Designing a nanobody against a RelE/ParE family toxin

The target was a bacterial type II toxin-antitoxin system RelE/ParE family toxin: MSNKQERVFHKGQSRIILFAINENSCPAEDFLENELSKAERAKIAAIIKRYAEFGKINNRKQFKKIEGEDFWEFKSFQIRIFCYFKTEGRVVLTHGCKKKDQKLRRAEIERMKRIKMEYEKEDEQ

The starting nanobody, numbered sequentially along its chain, was: QVQLQESGGGLVQAGGSLRLSCAASERVFRLNNIGWFRQGPGKEREFAAAINRSGGSTYYADSVKGRFTISRDNDKNTVYLQMNSLKPDDTAVYYCAAIPRFGWDNVEDPSAVEYWGQGTQVTVSS

Folding the sequences together gives this model.
Amino acid sequence: MSNKQERVFHKGQSRIILFAINENSCPAEDFLENELSKAERAKIAAIIKRYAEFGKINNRKQFKKIEGEDFWEFKSFQIRIFCYFKTEGRVVLTHGCKKKDQKLRRAEIERMKRIKMEYEKEDEQ
Amino acid sequence: QVQLQESGGGLVQAGGSLRLSCAASERVFRLNNIGWFRQGPGKEREFAAAINRSGGSTYYADSVKGRFTISRDNDKNTVYLQMNSLKPDDTAVYYCAAIPRFGWDNVEDPSAVEYWGQGTQVTVSS
Repeated sequence: MSNKQERVFHKGQSRIILFAINENSCPAEDFLENELSKAERAKIAAIIKRYAEFGKINNRKQFKKIEGEDFWEFKSFQIRIFCYFKTEGRVVLTHGCKKKDQKLRRAEIERMKRIKMEYEKEDEQ
Repeated sequence: QVQLQESGGGLVQAGGSLRLSCAASERVFRLNNIGWFRQGPGKEREFAAAINRSGGSTYYADSVKGRFTISRDNDKNTVYLQMNSLKPDDTAVYYCAAIPRFGWDNVEDPSAVEYWGQGTQVTVSS
């Protein structure tokens, strides 16, 4: 049971939002703490927390499924935080980035897949 | 194995200094903010200080600000509480706490704590 301890962003009424974390890395938390201004962090955090409370965001400028993938993104202006869903109402944040154009790069898609794979592999071991 | 283990408590004169240590298991240390709560005689357990997982941010109760400093040694999986200018009112059992949540919302509420240490006694004589 103790190896099931989770690094939590926020426990809401509808969803529990977690960070993907492995042995040496917690990319989404590091992004939130180190790459955003206080104002930027507050805005994206509020969007994620609202999702956790209500289980949905209808505004596609704030939350959107990534085309062709089983991943989603929270959005505020240029800020993106990527996630995927697990059982029991869990949503796992993989990492974040600031987008300079509209197109999601293939490298970010591969990064979210790698982070998910590493996180879930560690959890099984 | 013990998830959190405090050490460094003892008897000290008012005005003195003491440093507490909290050794954590590797997984607990990696996954959590680490903090200190304390319980004085006849009182409820109260928050004192915490440091986030990365070590970049700290949070202090008003009663200890400016006198206590929390720090983190990632190589030793250990968090330290440096306590200076100690007062008799600082007399308490000090508990290390593992806090799995991002940020400082509700950090002063003991219900935020996933793992507690066994506690170490600090006694400040006048």

All structures and binding effects described here are plausible predictions, and none was measured.

The first design made R53S and P100L in the starting nanobody, which served as the reference until a design improved on it. R53, in CDR2, formed salt bridges with target E29 and D30 and lay against R7, I21 and C26, while CDR3 residue P100 made a backbone hydrogen bond with target V8. The double mutant was predicted to bind far worse. It had no reliable placement on the target. Lost salt bridges may have contributed, but the mutations were not tested separately.

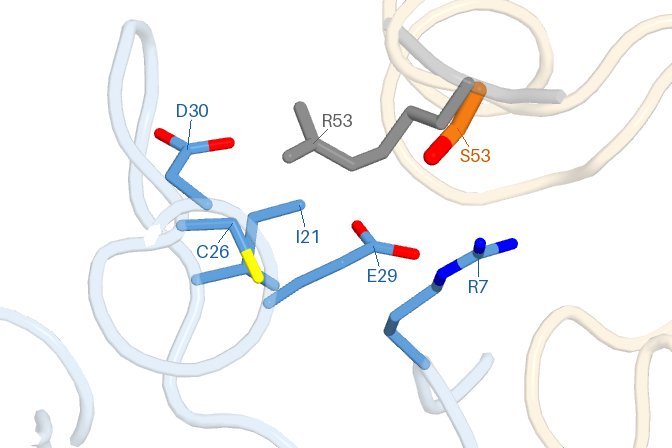
R53S overlaid on the reference pose near target R7, E29 and D30, with the old side chain gray, the new one orange and target residues blue. Here and below, any dashes link polar atoms that lie close in one sampled model; only those that persist from model to model count as bonds in the text.

E114K reversed the charge of a CDR3 residue that rested against target Q5. When it was introduced, predicted binding was greatly weakened. The complex was too uncertain to assign contacts, though lysine may suit the basic stretch around target K4 and R7 poorly.

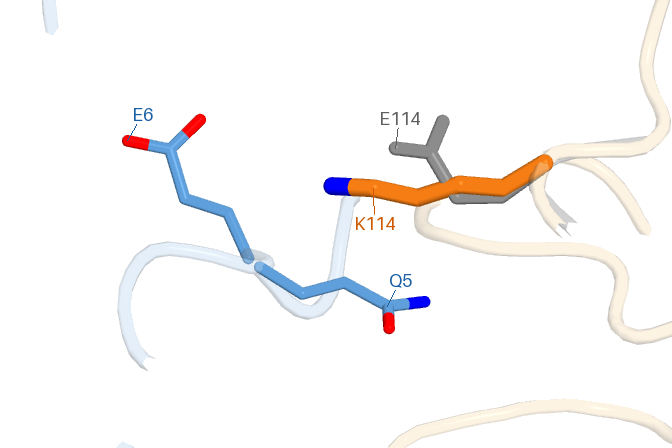
E114K overlaid on the reference pose beside target Q5 and E6.

R101Y and Y115L came together in CDR3. R101 touched target V8 and sat near the like charge of K11, while Y115 lay against target Q5 and hydrogen-bonded to it. Predicted binding after the pair was reduced. No dependable binding geometry emerged, and the pair alone could not show which mutation was responsible.

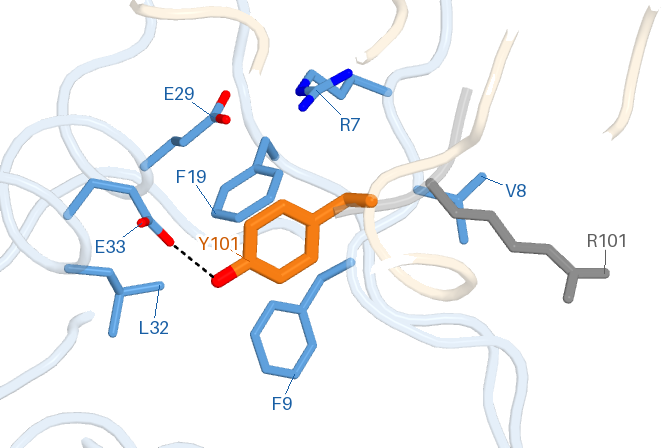
R101Y with target R7, V8 and F9 among the surrounding residues.

Y115L was then tried alone, replacing the tyrosine that met target Q5. This binder was expected to hold the target far less well than the reference. Its position was unresolved, but leucine lacks both the ring and the hydroxyl, either of which may have mattered. It could thus account for the previous loss without any harm from R101Y.

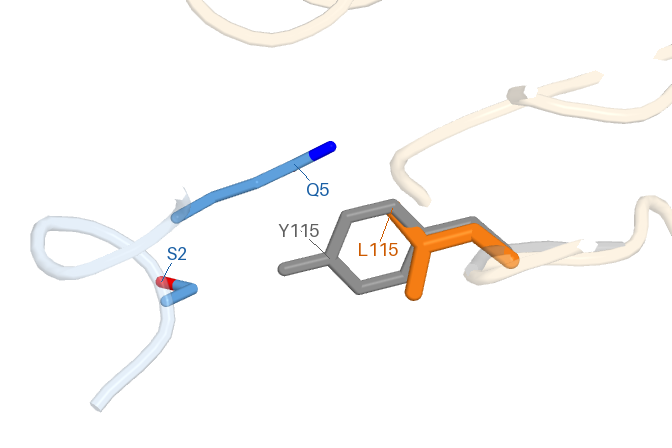
Y115L overlaid on the reference pose near target S2 and Q5.

The next design combined N32R in CDR1 with S54G in CDR2. N32 hydrogen-bonded to target Q5, and S54 only grazed target E33. With both introduced, modelled binding weakened sharply. The docking was uncertain. An arginine near target R7 could be repelled, and glycine could loosen CDR2, but neither effect was isolated.

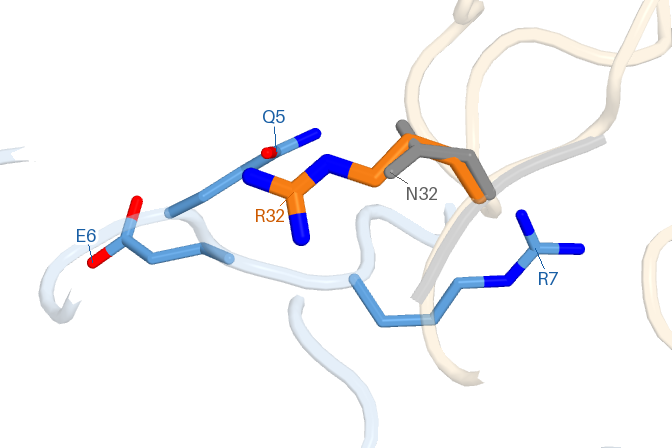
N32R overlaid on the reference pose near target Q5, E6 and R7.

F102V shrank a CDR3 residue that nestled against target F9, F19, E29, L32 and E33 and made a backbone hydrogen bond with V8. Computed binding after this mutation was much reduced. No trustworthy complex formed in the model, probably because valine could not fill the partly hydrophobic site occupied by the ring.

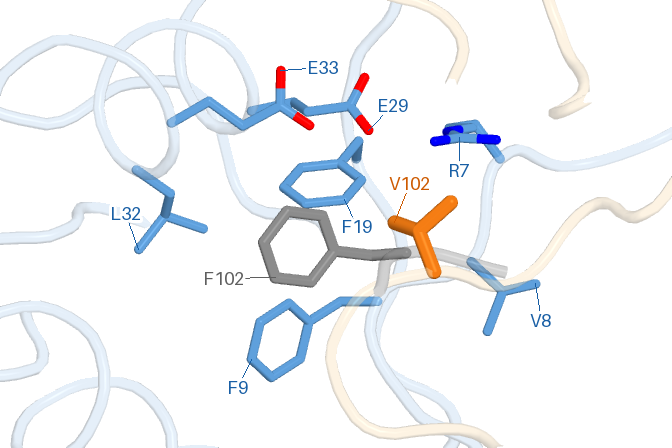
F102V among target F9, F19, E29, L32 and E33.

F102W enlarged that same ring beside target F9 and F19, while Y115S shortened the tyrosine at target Q5. The binder bearing both was predicted to bind far worse than the reference. Its contacts could not be established. Since replacing Y115 had already been costly, this said little about tryptophan itself.

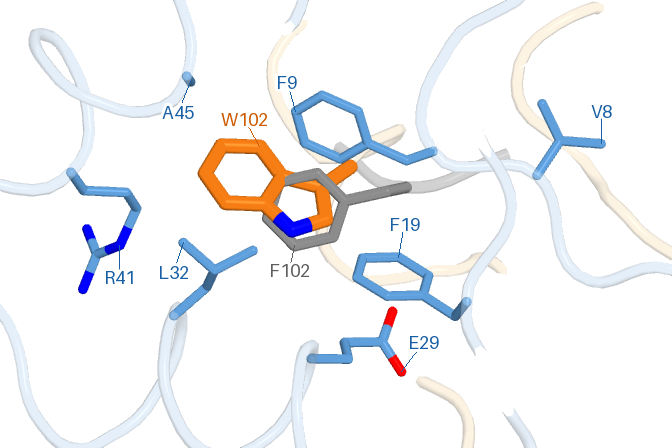
F102W with target F9, F19, L32 and R41 nearby.

F102N put a small polar amide in place of the ring against target F9, F19 and L32. When it was introduced, predicted binding fell steeply. The nanobody again lacked a settled position. Together with valine, this suggested that the site needed a large nonpolar side chain.

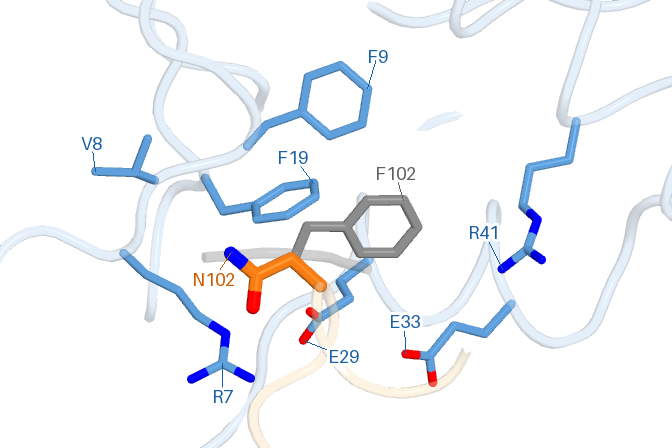
F102N near target F9, F19, E29 and E33.

R53H replaced only the arginine that paired with target E29 and D30. Modelled binding afterwards was greatly reduced. There was no reliable geometry to inspect, but histidine is shorter and mostly uncharged, so it probably could not maintain the salt bridges. The same reasoning would fit the earlier serine.

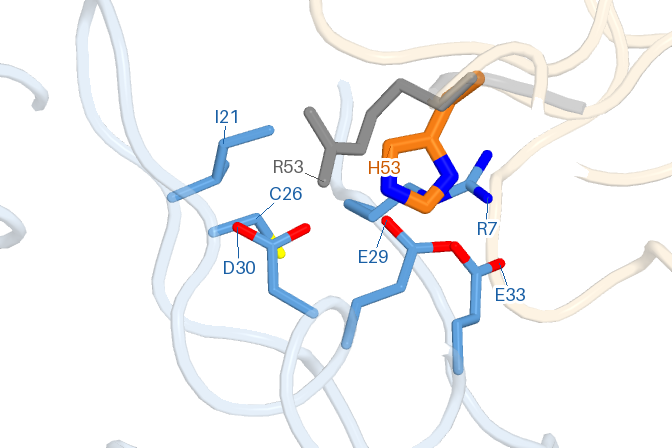
R53H overlaid on the reference pose near target R7, E29, D30 and E33.

R101L and V107P were made together in CDR3. R101 lay by target V8 and K11, whereas V107 had no consistent target contact. This binder was expected to bind far more weakly than the reference. Its placement was doubtful. Proline may have distorted the loop, although leucine could not be cleared of blame.

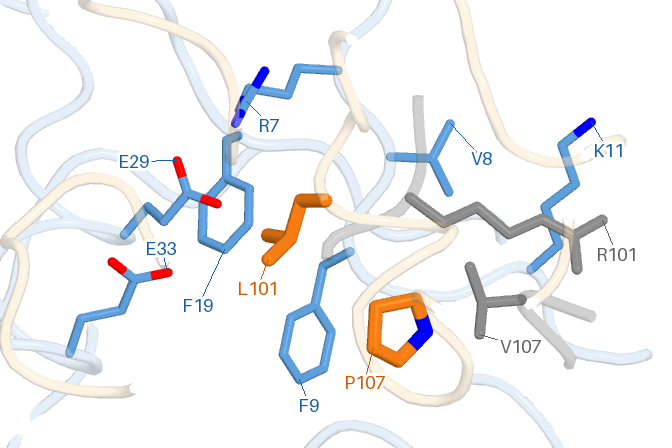
R101L and V107P, with target V8, F9 and K11 among the residues drawn.

S54Y and P100N altered the serine that brushed target E33 and the proline whose backbone bonded to target V8. When they were introduced, predicted binding improved, and this design became the reference. Y54 lay across target E29, D30 and E33, hydrogen-bonding to the side chain and backbone of D30. N100 touched target V8 and hydrogen-bonded to R7 and the backbone of E6 and V8. Elsewhere, binder F102 gained contact with target R41, while binder R30, L31 and N33 lost interactions with target E122, Q5 and R7, respectively. Tyrosine offers more surface than serine, and asparagine supplies hydrogen-bond donors that proline lacks, so either or both could have helped.

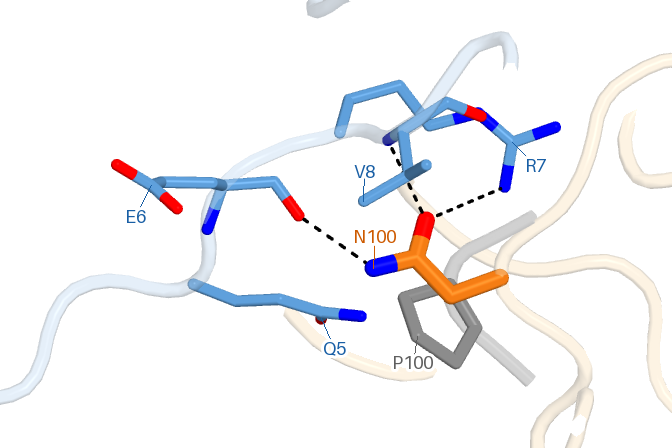
P100N beside target Q5, E6, R7 and V8.

R101N replaced an arginine that now touched target V8 and K11 and bonded to R7 through its backbone. Predicted binding after this mutation was improved, and it was carried forward. N101 kept the backbone bond but gave up the V8 and K11 contacts. Binder N52 gained a hydrogen bond to target E33, and binder R53 lost its salt bridge with D30. Relief of repulsion from target K11 was a likely benefit. The earlier tyrosine and leucine also removed the charge, but their companion mutations may have masked any gain.

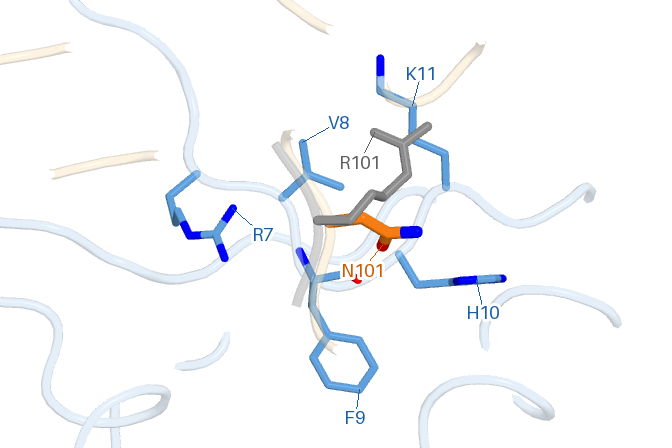
R101N alongside target R7, V8, F9, H10 and K11.

I34M changed a CDR1 residue with no lasting target contact. The binder bearing it was predicted to bind about as well as the reference, and the mutation was not kept. Methionine also stayed clear of the target, so this hydrophobic exchange was apparently tolerated.

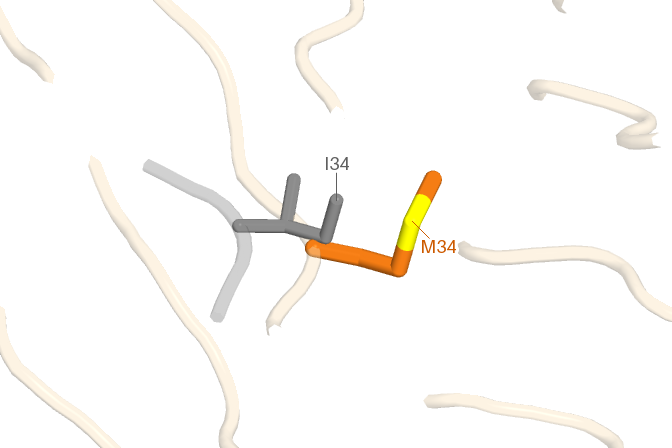
I34M, with no target residue close enough to draw.

I99V trimmed a CDR3 residue that made only glancing contact with target R7. When it was introduced, computed binding was greatly weakened, and the reference stood. Valine still skimmed R7, binder R53 regained its salt bridge with target D30, and binder N100 came to rest against R7. These contacts did not explain the loss. Isoleucine may have supported the loop from within.

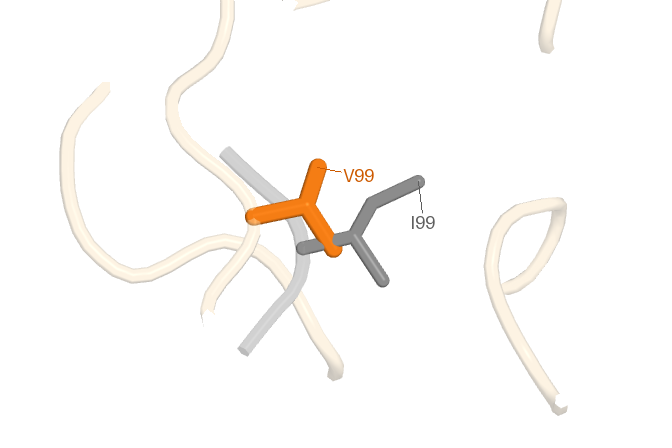
I99V, with no target residue near enough to be shown.

R27N replaced a CDR1 arginine that by now leaned on target K4. Predicted binding after the mutation was improved, making this the new reference. N27 had no persistent target contact. Removing a positive charge from beside a lysine may have been worth more than the lost contact.

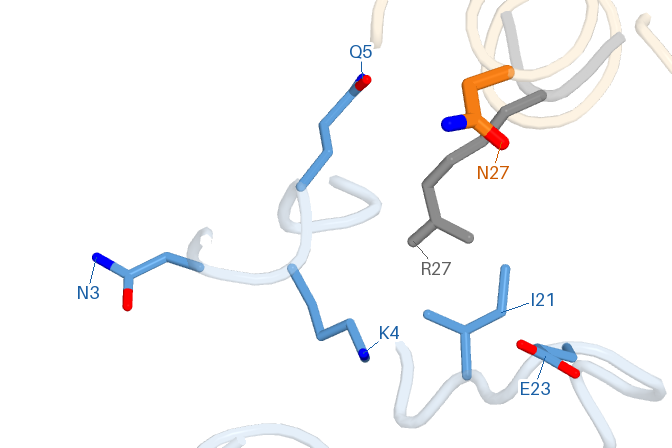
R27N near target N3, K4, Q5, I21 and E23.

L31Q made a CDR1 residue polar where it rested against target Q5. This binder was expected to bind far worse than the reference and was dropped. Q31 only skirted target Q5, R7 and N24, although binder R30 gained a hydrogen bond to N24. Leucine's snug nonpolar contact was probably worth more than these loose ones.

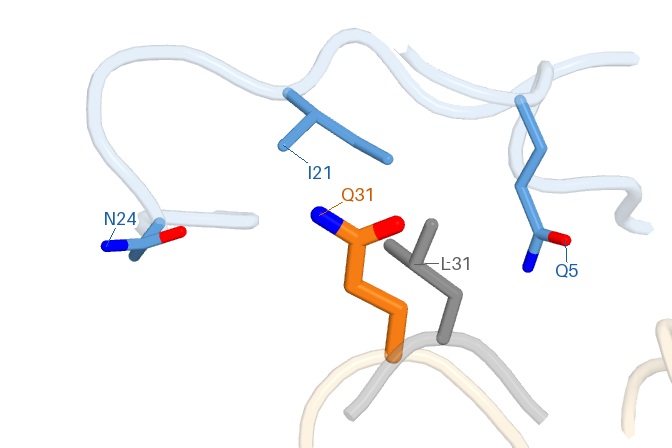
L31Q near target Q5, I21 and N24.

The best design carried R27N, S54Y, P100N and R101N. It had a confidently modelled interface and was predicted to bind far better than the start. Its sequence was: QVQLQESGGGLVQAGGSLRLSCAASENVFRLNNIGWFRQGPGKEREFAAAINRYGGSTYYADSVKGRFTISRDNDKNTVYLQMNSLKPDDTAVYYCAAINNFGWDNVEDPSAVEYWGQGTQVTVSS

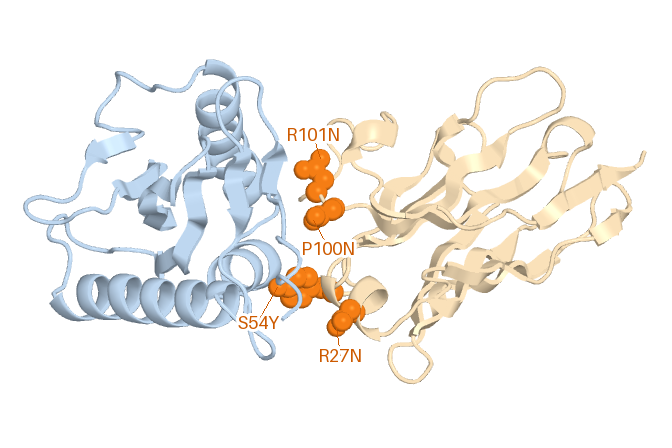
The final complex, with the target pale blue, the binder pale orange and side chains that differ from the start as orange spheres.

The predictions favored a binder with phenylalanine at 102 against target F9, F19 and L32, and arginine at 53 reaching target E29. They also favored tyrosine at 54 along target D30 and E33 combined with asparagine at 100 bonding to target E6 through V8, though these were only tested together. Binder L31 and N32 met target Q5, and binder N52 and D105 supplied polar partners for target E33 and K49. Neutral asparagine was preferred to arginine at binder positions 27 and 101, near target lysines. The changes to avoid were small residues at 102, loss of the arginine at 53, glutamine at 31, valine at 99, lysine at 114 and leucine at 115, even though the last three positions made little or no steady contact in the final model.